Researcher: The target is a DUF1934 domain-containing protein from Eubacteriales, possibly just one domain of it, and the binder is a nanobody, numbered sequentially along its chain.

Target: MDERVFVSIKGLHFASGVQDSDSDGSEDEEVIETVNTGRYKRSGENEYIKYSDMIDGEDKPCSNLIKITTDGTVEITKKGYVTTHFSFVPGERTTTYYETPYGGIYLGINSKNIVIERSDERIYAGIEYTLELNHEIISESSVEIEISSKKNFKLEN

Starting nanobody: QVQLVQSGGGLVQAGGSLRLSCAASVRNLAIYYMGWYRQAPGKQRELVADINLLGRTKYADSGKGRFTISRDNAKNTVYLQMNRLKPEDTAVYYCHARGIGLFDLGAWGQGTQVTVSS

The two are predicted to dock like this:
Amino acid sequence: MDERVFVSIKGLHFASGVQDSDSDGSEDEEVIETVNTGRYKRSGENEYIKYSDMIDGEDKPCSNLIKITTDGTVEITKKGYVTTHFSFVPGERTTTYYETPYGGIYLGINSKNIVIERSDERIYAGIEYTLELNHEIISESSVEIEISSKKNFKLEN
Amino acid sequence: QVQLVQSGGGLVQAGGSLRLSCAASVRNLAIYYMGWYRQAPGKQRELVADINLLGRTKYADSGKGRFTISRDNAKNTVYLQMNRLKPEDTAVYYCHARGIGLFDLGAWGQGTQVTVSS
């Protein structure tokens, strides 16, 4: 894996009680796909990916750190107008703090499924999870993270 | 993605009231933080009111006791009720939405002018 990478993230959120996978337009409103450039680093048994992105409607970029461990834990820290620290642990419930300038909330996260696949030039992490607020499930969510080596290859005419 | 369409606003005499509305083009507003901001000419944009997923509210000192933020998740709409308006409340008002979790989509409404005459 090169130090310079593309970071592709695709996210999907459903509110609690929404179970219709046949809904066409509604699913598209809650699906997010971004591609950014970033930097990859392996340190000991951990892999770190740093990238910045620009959220639609925001004036300033957000910084992001993805940490992947050998036991399959994925941690994501996003710092911007809102600071969030997500921890996905296989088969476990974790507590995540979602902070705004005017207060924060604690969310419960149940990681239903974490799949990490690696090849020479690619890391894939697929995470299925639920969000809980006050012990109630408020969202069923998935995220797909793909990190790929940035290529310097050019096609000649 | 998230589109926010504002309505309400306009010209009002001091002591009057206005209700701003912000309709969100989302499937489920319940997973969004919502807020109202304002910007007077030559000044920085400032928070007026914020409402979280639990319906808990926070207010800037400038509007505390006079302004009320509320949300109607069934209509995907957030409101700002402004009472006892003062000339100092004159500004462009913006609603702001932010989704929870990893994919914070942050979006701003188009802005609504509020003008309070003395």
């Amino acid at each position: 894996m090169d130090e310079r990478v593309f970071v592709s993230i695709k996210g999907l959120h459903f509110a609690s009680g929404v179970q219709d996978s046949d809904s066409d337009g509604s699913e598209d409103e809650e699906v997010i796909e971004t591609v950014n450039t970033g930097r990859y680093k392996r340190s000991g048994e951990n892999e770190y990916i740093k990238y910045s992105d620009m959220i639609d409607g925001e004036d300033k970029p957000c910084s992001n750190l993805i940490k992947i461990t050998t036991d399959g834990t994925v941690e994501i820290t996003k710092k911007g107008y809102v600071t969030t620290h997500f921890s996905f642990v296989p088969g476990e419930r974790t507590t995540t703090y979602y902070e705004t300038p005017y207060g924060g909330i604690y969310l419960g996260i149940n990681s239903k499924n974490i799949v990490i696949e690696r090849s020479d030039e690619r890391i894939y992490a697929g995470i299925e999870y639920t969000l809980e607020l006050n012990h109630e499930i408020i969202s069923e969510s998935s995220v797909e993270i793909e990190i790929s080596s940035k290529k310097n290859f050019k096609l000649e005419n | 993605q998230v589109q926010l369409v504002q309505s309400g606003g306009g010209l009002v005499q001091a002591g009057g009231s206005l209700r701003l509305s912000c309709a969100a083009s989302v499937r489920n507003l319940a997973i969004y933080y919502m807020g109202w901001y304002r910007q007077a000419p030559g000044k920085q944009r400032e928070l007026v009111a914020d409402i979280n997923l639990l319906g808990r509210t926070k207010y800037a000192d400038s509007g505390k006791g006079r302004f009320t933020i509320s949300r109607d998740n069934a209509k995907n709409t957030v409101y700002l009720q402004m009472n006892r308006l003062k000339p100092e409340d004159t500004a462009v008002y913006y609603c702001h939405a932010r989704g929870i979790g990893l994919f914070d989509l942050g979006a701003w409404g188009q802005g609504t002018q509020v003008t309070v005459s003395s």

How does it sit?

Modeller: Every structure and binding outcome here comes from computation, not measurement. CDR3 lays L102 and F103 against hydrophobic strand residues of the target, including I9, I32, I76, F86 and V143. Binder L53 and L54 cover target L133, while the nanobody's framework reaches target Y81 and Y102. This design is our initial template, the best so far, against which a variant is judged.

Researcher: Take I31→L in CDR1, where the isoleucine grazes target I138. The replacement would impair predicted recognition of the target. True?

Modeller: Not true; predicted recognition stays steady, and the template is kept. Leucine rests on target S16, the pose shifts, and binder R98 loses its salt bridge to target E58. This peripheral position seems to tolerate either isomer.

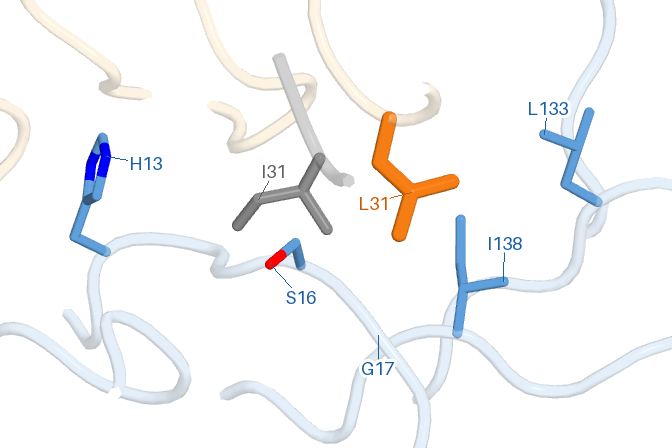
I31→L near target S16 and I138, with the old side chain gray, the new one orange and target residues blue. Each close-up shows one of several predicted models, with close polar atoms joined by dashes; a bond that most other predictions lack is treated as absent in the text.

Researcher: Next are Y33→A in CDR1 and I100→W in CDR3. Both old residues touch target Y98, and the tyrosine also meets target I105. Is this variant a poorer binder than the template?

Modeller: Yes, it is predicted to be poorer, with no reliable pose. Removing one ring and adding a bulky one may spoil the fit around target Y98, but neither replacement can be blamed individually.

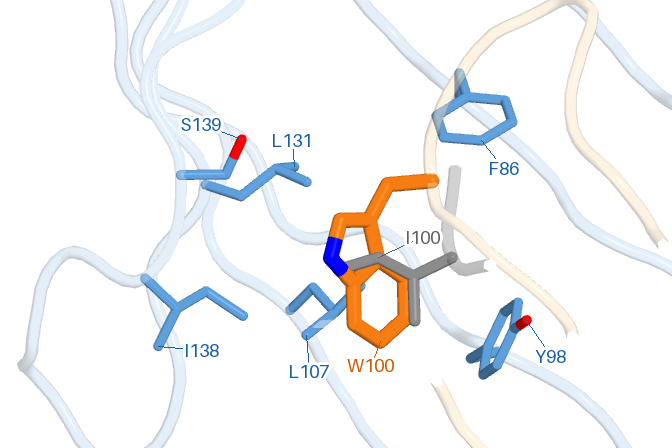
I100→W with target F86, Y98, L107 and L131.

Researcher: Y32 in CDR1 has no steady contact, and D104 in CDR3 brushes target I55. Would Y32→F with D104→P be a step backward?

Modeller: No, a predicted step forward, and this becomes the template. Proline packs against target I55, while the phenylalanine only skims target E30. In the shifted pose, the backbones of binder G101 and L102 hydrogen-bond to target Y98 and K78. Proline may stiffen the loop and suit a greasy neighbour better than aspartate, though the replacements share the credit.

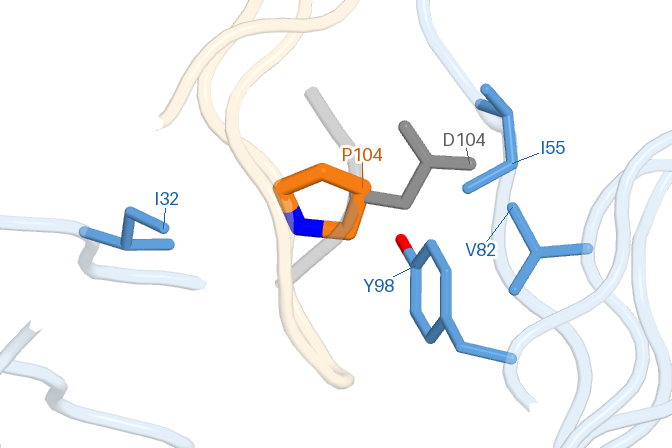
D104→P among target I32, I55, V82 and Y98.

Researcher: L53 in CDR2 lies against target I105 and L133, and R98 in CDR3 against target Y81. Is the variant with L53→M and R98→K worse at binding?

Modeller: Yes, it is modelled as worse. Lysine keeps target Y81, but methionine holds only target I105, and binder Y33 and I100 lose some packing. Thinner hydrophobic coverage could explain it, whichever replacement is responsible.

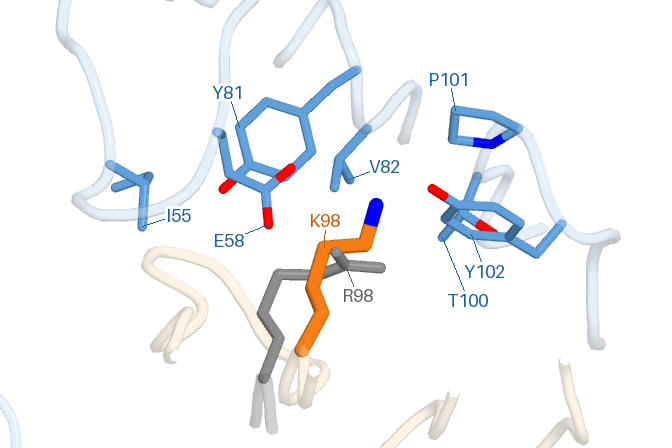
R98→K near target E58, Y81 and Y102.

Researcher: G106 in CDR3 lightly contacts target D56. G106→S would impair predicted recognition. True?

Modeller: Not true; the prediction hardly moves, so the template stays. Serine hydrogen-bonds to target D56, but binder L54, R98 and P104 give up packing, perhaps cancelling the gain.

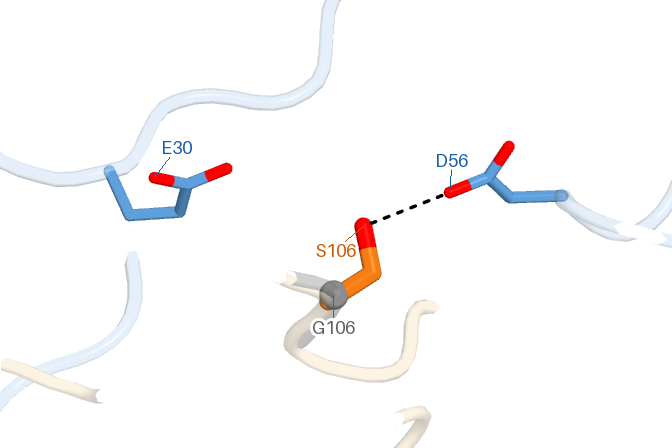
G106→S beside target E30 and D56, with the old binder laid onto the new pose.

Researcher: N52 in CDR2 sits just within reach of target G103, G104 and I105. Is the N52→K variant a poorer binder?

Modeller: Yes, far poorer in the prediction, and no pose can be trusted. A long, charged side chain probably has no room against this target loop. A residue with little contact can still be sensitive to replacement.

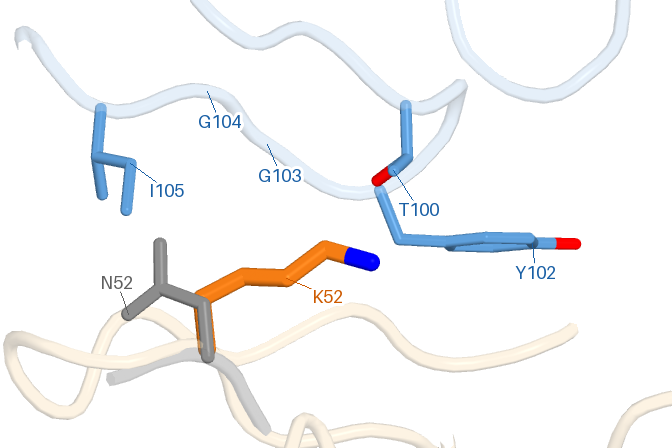
N52→K near target G103, G104 and I105, with the variant laid onto the earlier design's pose.

Researcher: A107 in CDR3 makes only glancing contact with target D56. Would A107→Y be a step backward?

Modeller: No, a large predicted step forward, giving a new template. Tyrosine hydrogen-bonds to target E30, and binder R27 gains a backbone hydrogen bond with target D28. The longer side chain may help secure this acidic loop in the present setting.

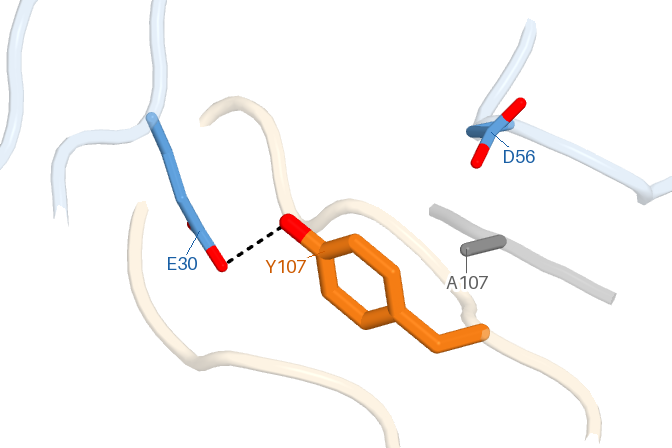
A107→Y with target E30 and D56.

Researcher: Binder P104 rests on target I55 and V82. Is the P104→L variant worse at binding?

Modeller: Yes, it is expected to be much worse. Leucine keeps those neighbours and adds target K78 and Y98, but the pose moves, and binder R27, Y37 and R98 lose hydrogen bonds. Proline's compact ring and backbone restraint appear to matter more than extra contact.

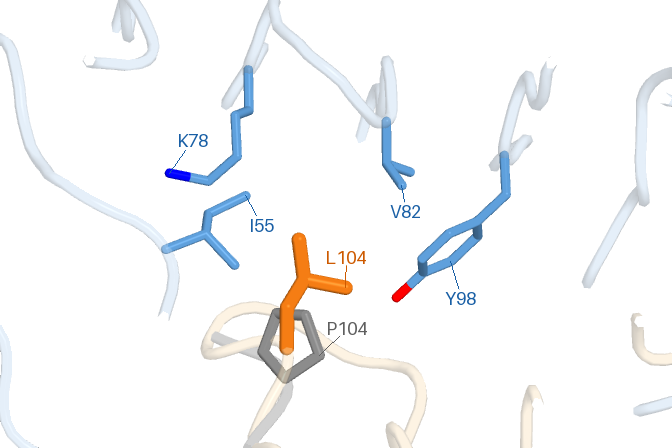
P104→L among target I55, K78, V82 and Y98.

Researcher: Binder I31 now touches target A15 and I138, and the backbone of binder G101 bonds to target Y98. I31→R with G101→D would impair predicted recognition. True?

Modeller: True, predicted recognition is impaired. Arginine scarcely reaches target I138 and S139. Aspartate keeps the backbone bond and adds hydrogen bonds to target H13, Y129 and S141, yet binder Y37 and G106 lose theirs. Burying a charge beside target L131 may cost more than it repays, though the arginine could also contribute.

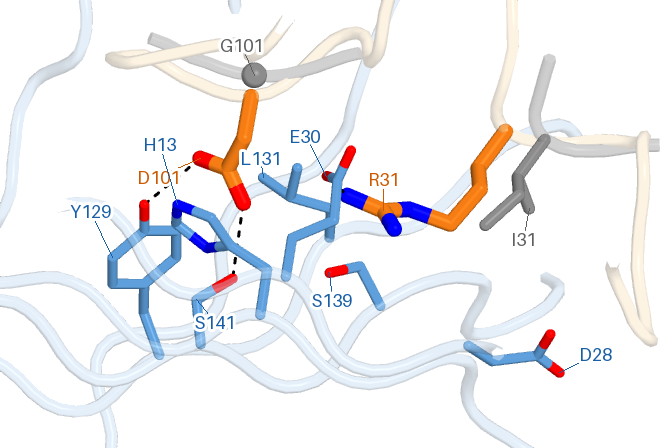
G101→D and I31→R with target H13, Y129, L131, S139 and S141.

Researcher: Binder L102 contacts target I76 and F86, with a backbone bond to target K78, and binder F103 covers target I9, I32 and V143. Is the variant with L102→V and F103→D a poorer binder?

Modeller: Yes, by a wide predicted margin. The pose shifts; valine still packs on target I76 and F86 and adds F88, but loses the backbone bond. Aspartate hardly engages the ring's former site. A carboxylate on this hydrophobic surface is the likelier cause, although it is not isolated.

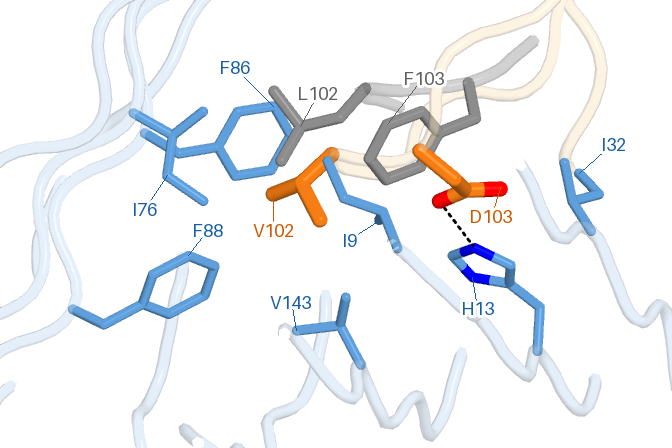
L102→V and F103→D with target I9, I32, I76, F86 and V143.

Researcher: Binder N52 grazes target Y102 and I105, binder L53 and L54 cover target I105 and L133, and binder P104 meets target I55 and V82. Would N52→K, L53→A, L54→E and P104→I together be a step backward?

Modeller: Yes, predicted binding worsens greatly, with no dependable pose. N52→K alone is already very damaging in the predictions, so this says little about the others.

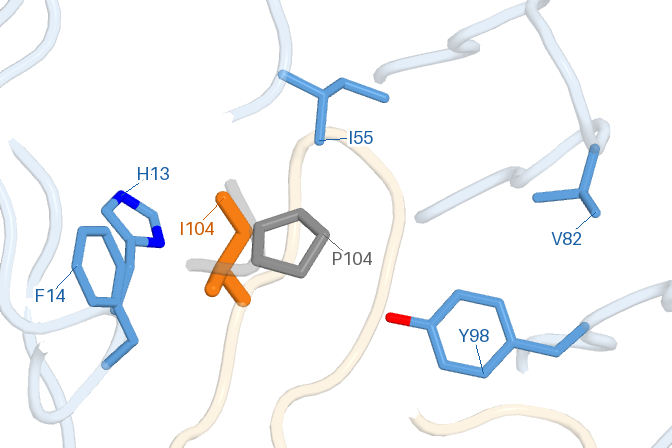
P104→I near target I55, V82 and Y98.

Researcher: Binder R98 now forms a salt bridge with target E58, hydrogen-bonds to target Y81 and the D56 backbone, and packs on that tyrosine. Is the R98→L variant worse at binding?

Modeller: No, it is predicted to be better and becomes the template. Leucine nestles against target Y81, T100 and Y102, and binder Y37 gains packing on target Y102. This aromatic patch apparently prefers a nonpolar partner, even at the price of a salt bridge.

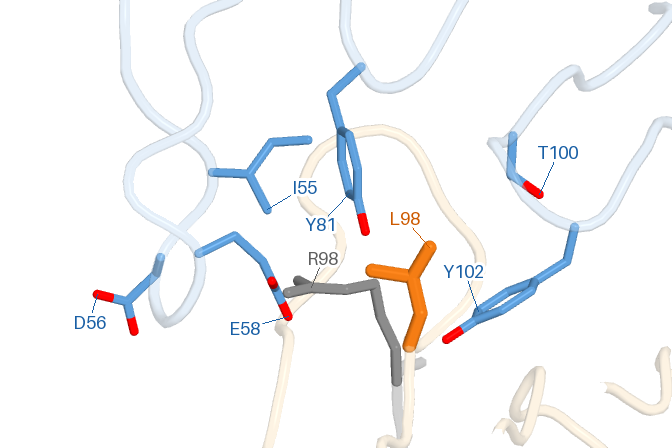
R98→L among target E58, Y81, T100 and Y102.

Researcher: Consider I31→L, Y33→I, G106→S and Y107→A together. Binder I31 touches target A15 and I138, and binder Y33 target Y98, T100 and Y102. Binder G106 shares a backbone bond with target D56, while binder Y107 now only brushes target E58. These replacements would impair predicted recognition. True?

Modeller: Not true; predicted recognition improves, and all four enter the template. Leucine meets target I138 and S139, and isoleucine keeps target T100 and Y102. Serine retains the backbone bond and adds packing on target G57 and E58, plus a hydrogen bond to the latter. Alanine has no steady contact. The outgoing Y107 had already lost its bond to target E30, which may make it dispensable, but no single replacement earns the credit.

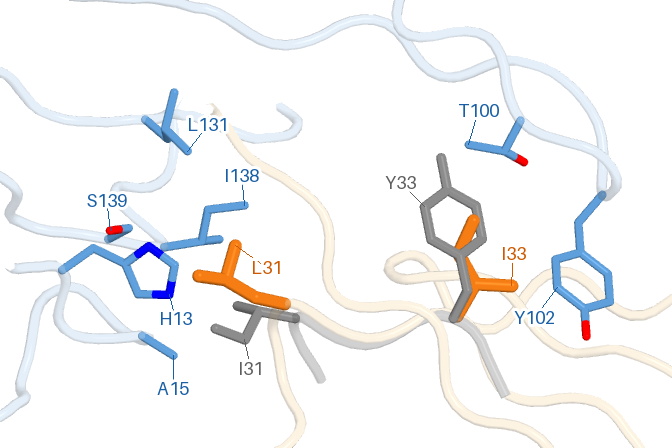
Y33→I and I31→L with target A15, T100, Y102, I138 and S139.

Researcher: L105 in CDR3 skims target I55 and D56. Is the L105→H variant a poorer binder?

Modeller: No, it is computed to be equivalent, and the template is unchanged. Histidine hydrogen-bonds to target E30, while binder R27 trades that residue for target D28. Contacts along this acidic edge look interchangeable.

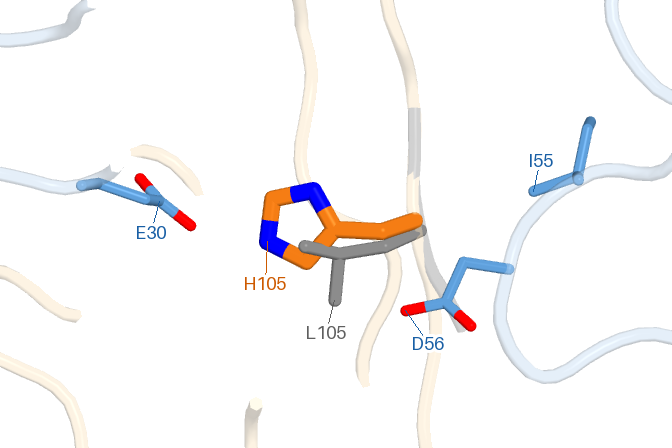
L105→H with target E30, I55 and D56.

Researcher: Binder I33 touches target T100 and Y102, binder I100 and G101 engage target Y98, and binder S106 holds target D56, G57 and E58. Would I33→W, I100→F, G101→I and S106→H be a step backward?

Modeller: Yes, predicted binding worsens sharply. Tryptophan spreads over target Y102 through I105, phenylalanine adds target T100 and I105, and isoleucine adds target H13 and I32. Histidine meets target I55, D56 and E58, and binder F103 loses target V143. The contacts do not clearly explain the drop; the combined bulk may crowd the interface.

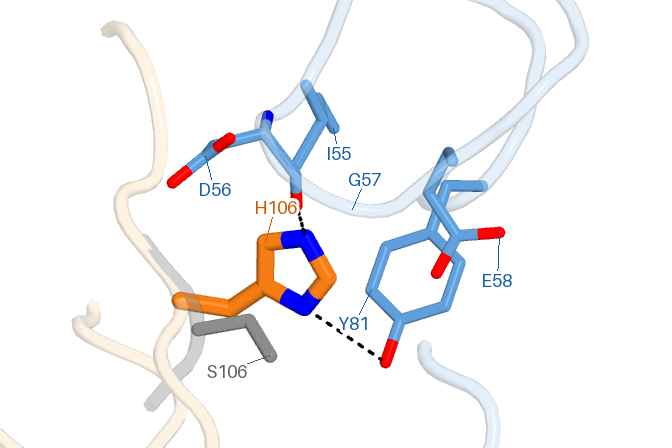
S106→H beside target I55, D56, G57 and E58.

Researcher: Binder L31 lies on target I138 and S139, and binder S106 has those same contacts with target D56 through E58. Is the variant with L31→I and S106→G worse at binding?

Modeller: No, the predictions are equivalent, so the template stands. Isoleucine keeps target I138, and glycine keeps the backbone bond to target D56. The earlier gain from four replacements therefore probably owes more to Y33→I, Y107→A or both.

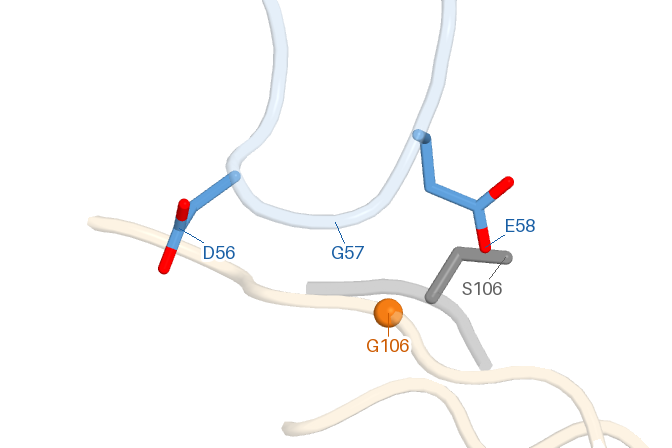
S106→G with target D56, G57 and E58.

Researcher: N28 in CDR1 packs on target A15 and bonds to its backbone, while binder L31 touches target I138 and S139. N28→I with L31→Y would impair predicted recognition. True?

Modeller: Not true; predicted recognition holds steady, and neither is carried forward. Isoleucine settles on target F14, tyrosine keeps target I138, and binder R27 gains a salt bridge with target D20. This rim seems to accept alternative contacts.

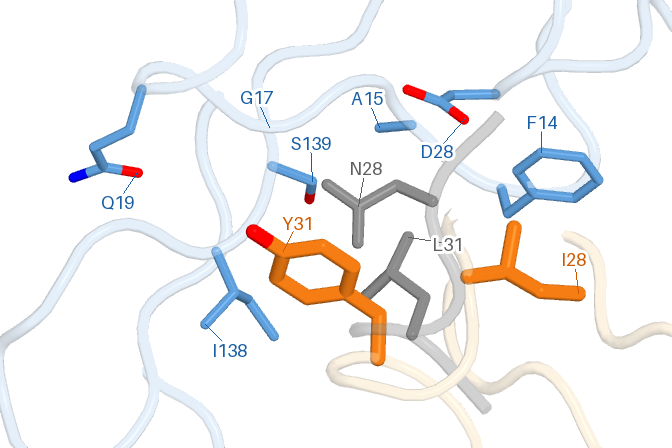
L31→Y and N28→I with target F14, A15, I138 and S139.

Researcher: Which design is best overall?

Modeller: The current template, carrying I31→L, Y32→F, Y33→I, R98→L, D104→P and G106→S. It is predicted to bind far better than the start, with a confidently modelled interface.

Final nanobody: QVQLVQSGGGLVQAGGSLRLSCAASVRNLALFIMGWYRQAPGKQRELVADINLLGRTKYADSGKGRFTISRDNAKNTVYLQMNRLKPEDTAVYYCHALGIGLFPLSAWGQGTQVTVSS

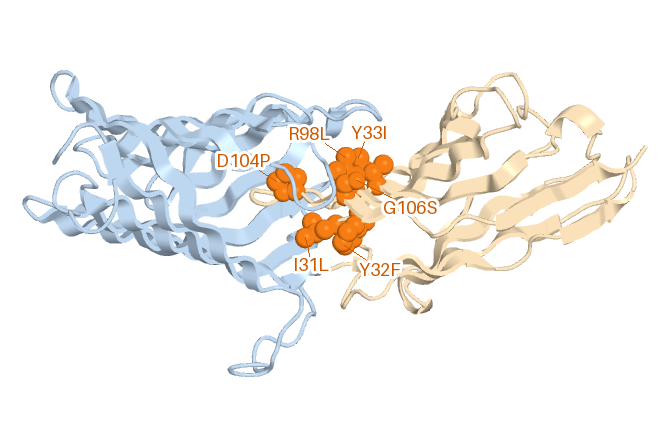
The whole final complex, with the target pale blue, the binder pale orange and side chains that differ from the start as orange spheres.

Researcher: What does this target want from a binder?

Modeller: The predictions favor hydrophobic side chains at binder 102 and 103, covering target I9, I32, I76, F86 and V143, with glycine at 101 and proline at 104 flanking them. They favor leucine at binder 98 and isoleucine at 33 against target T100 and Y102, and retain the CDR2 leucines over target L133. Binder 28, 31, 105 and 106 allow some variety, and the value of tyrosine at 107 depends on its setting. They disfavor lysine at binder 52, leucine at 104, and combinations that bring charge or extra bulk into the CDR3 core, even when these add contacts.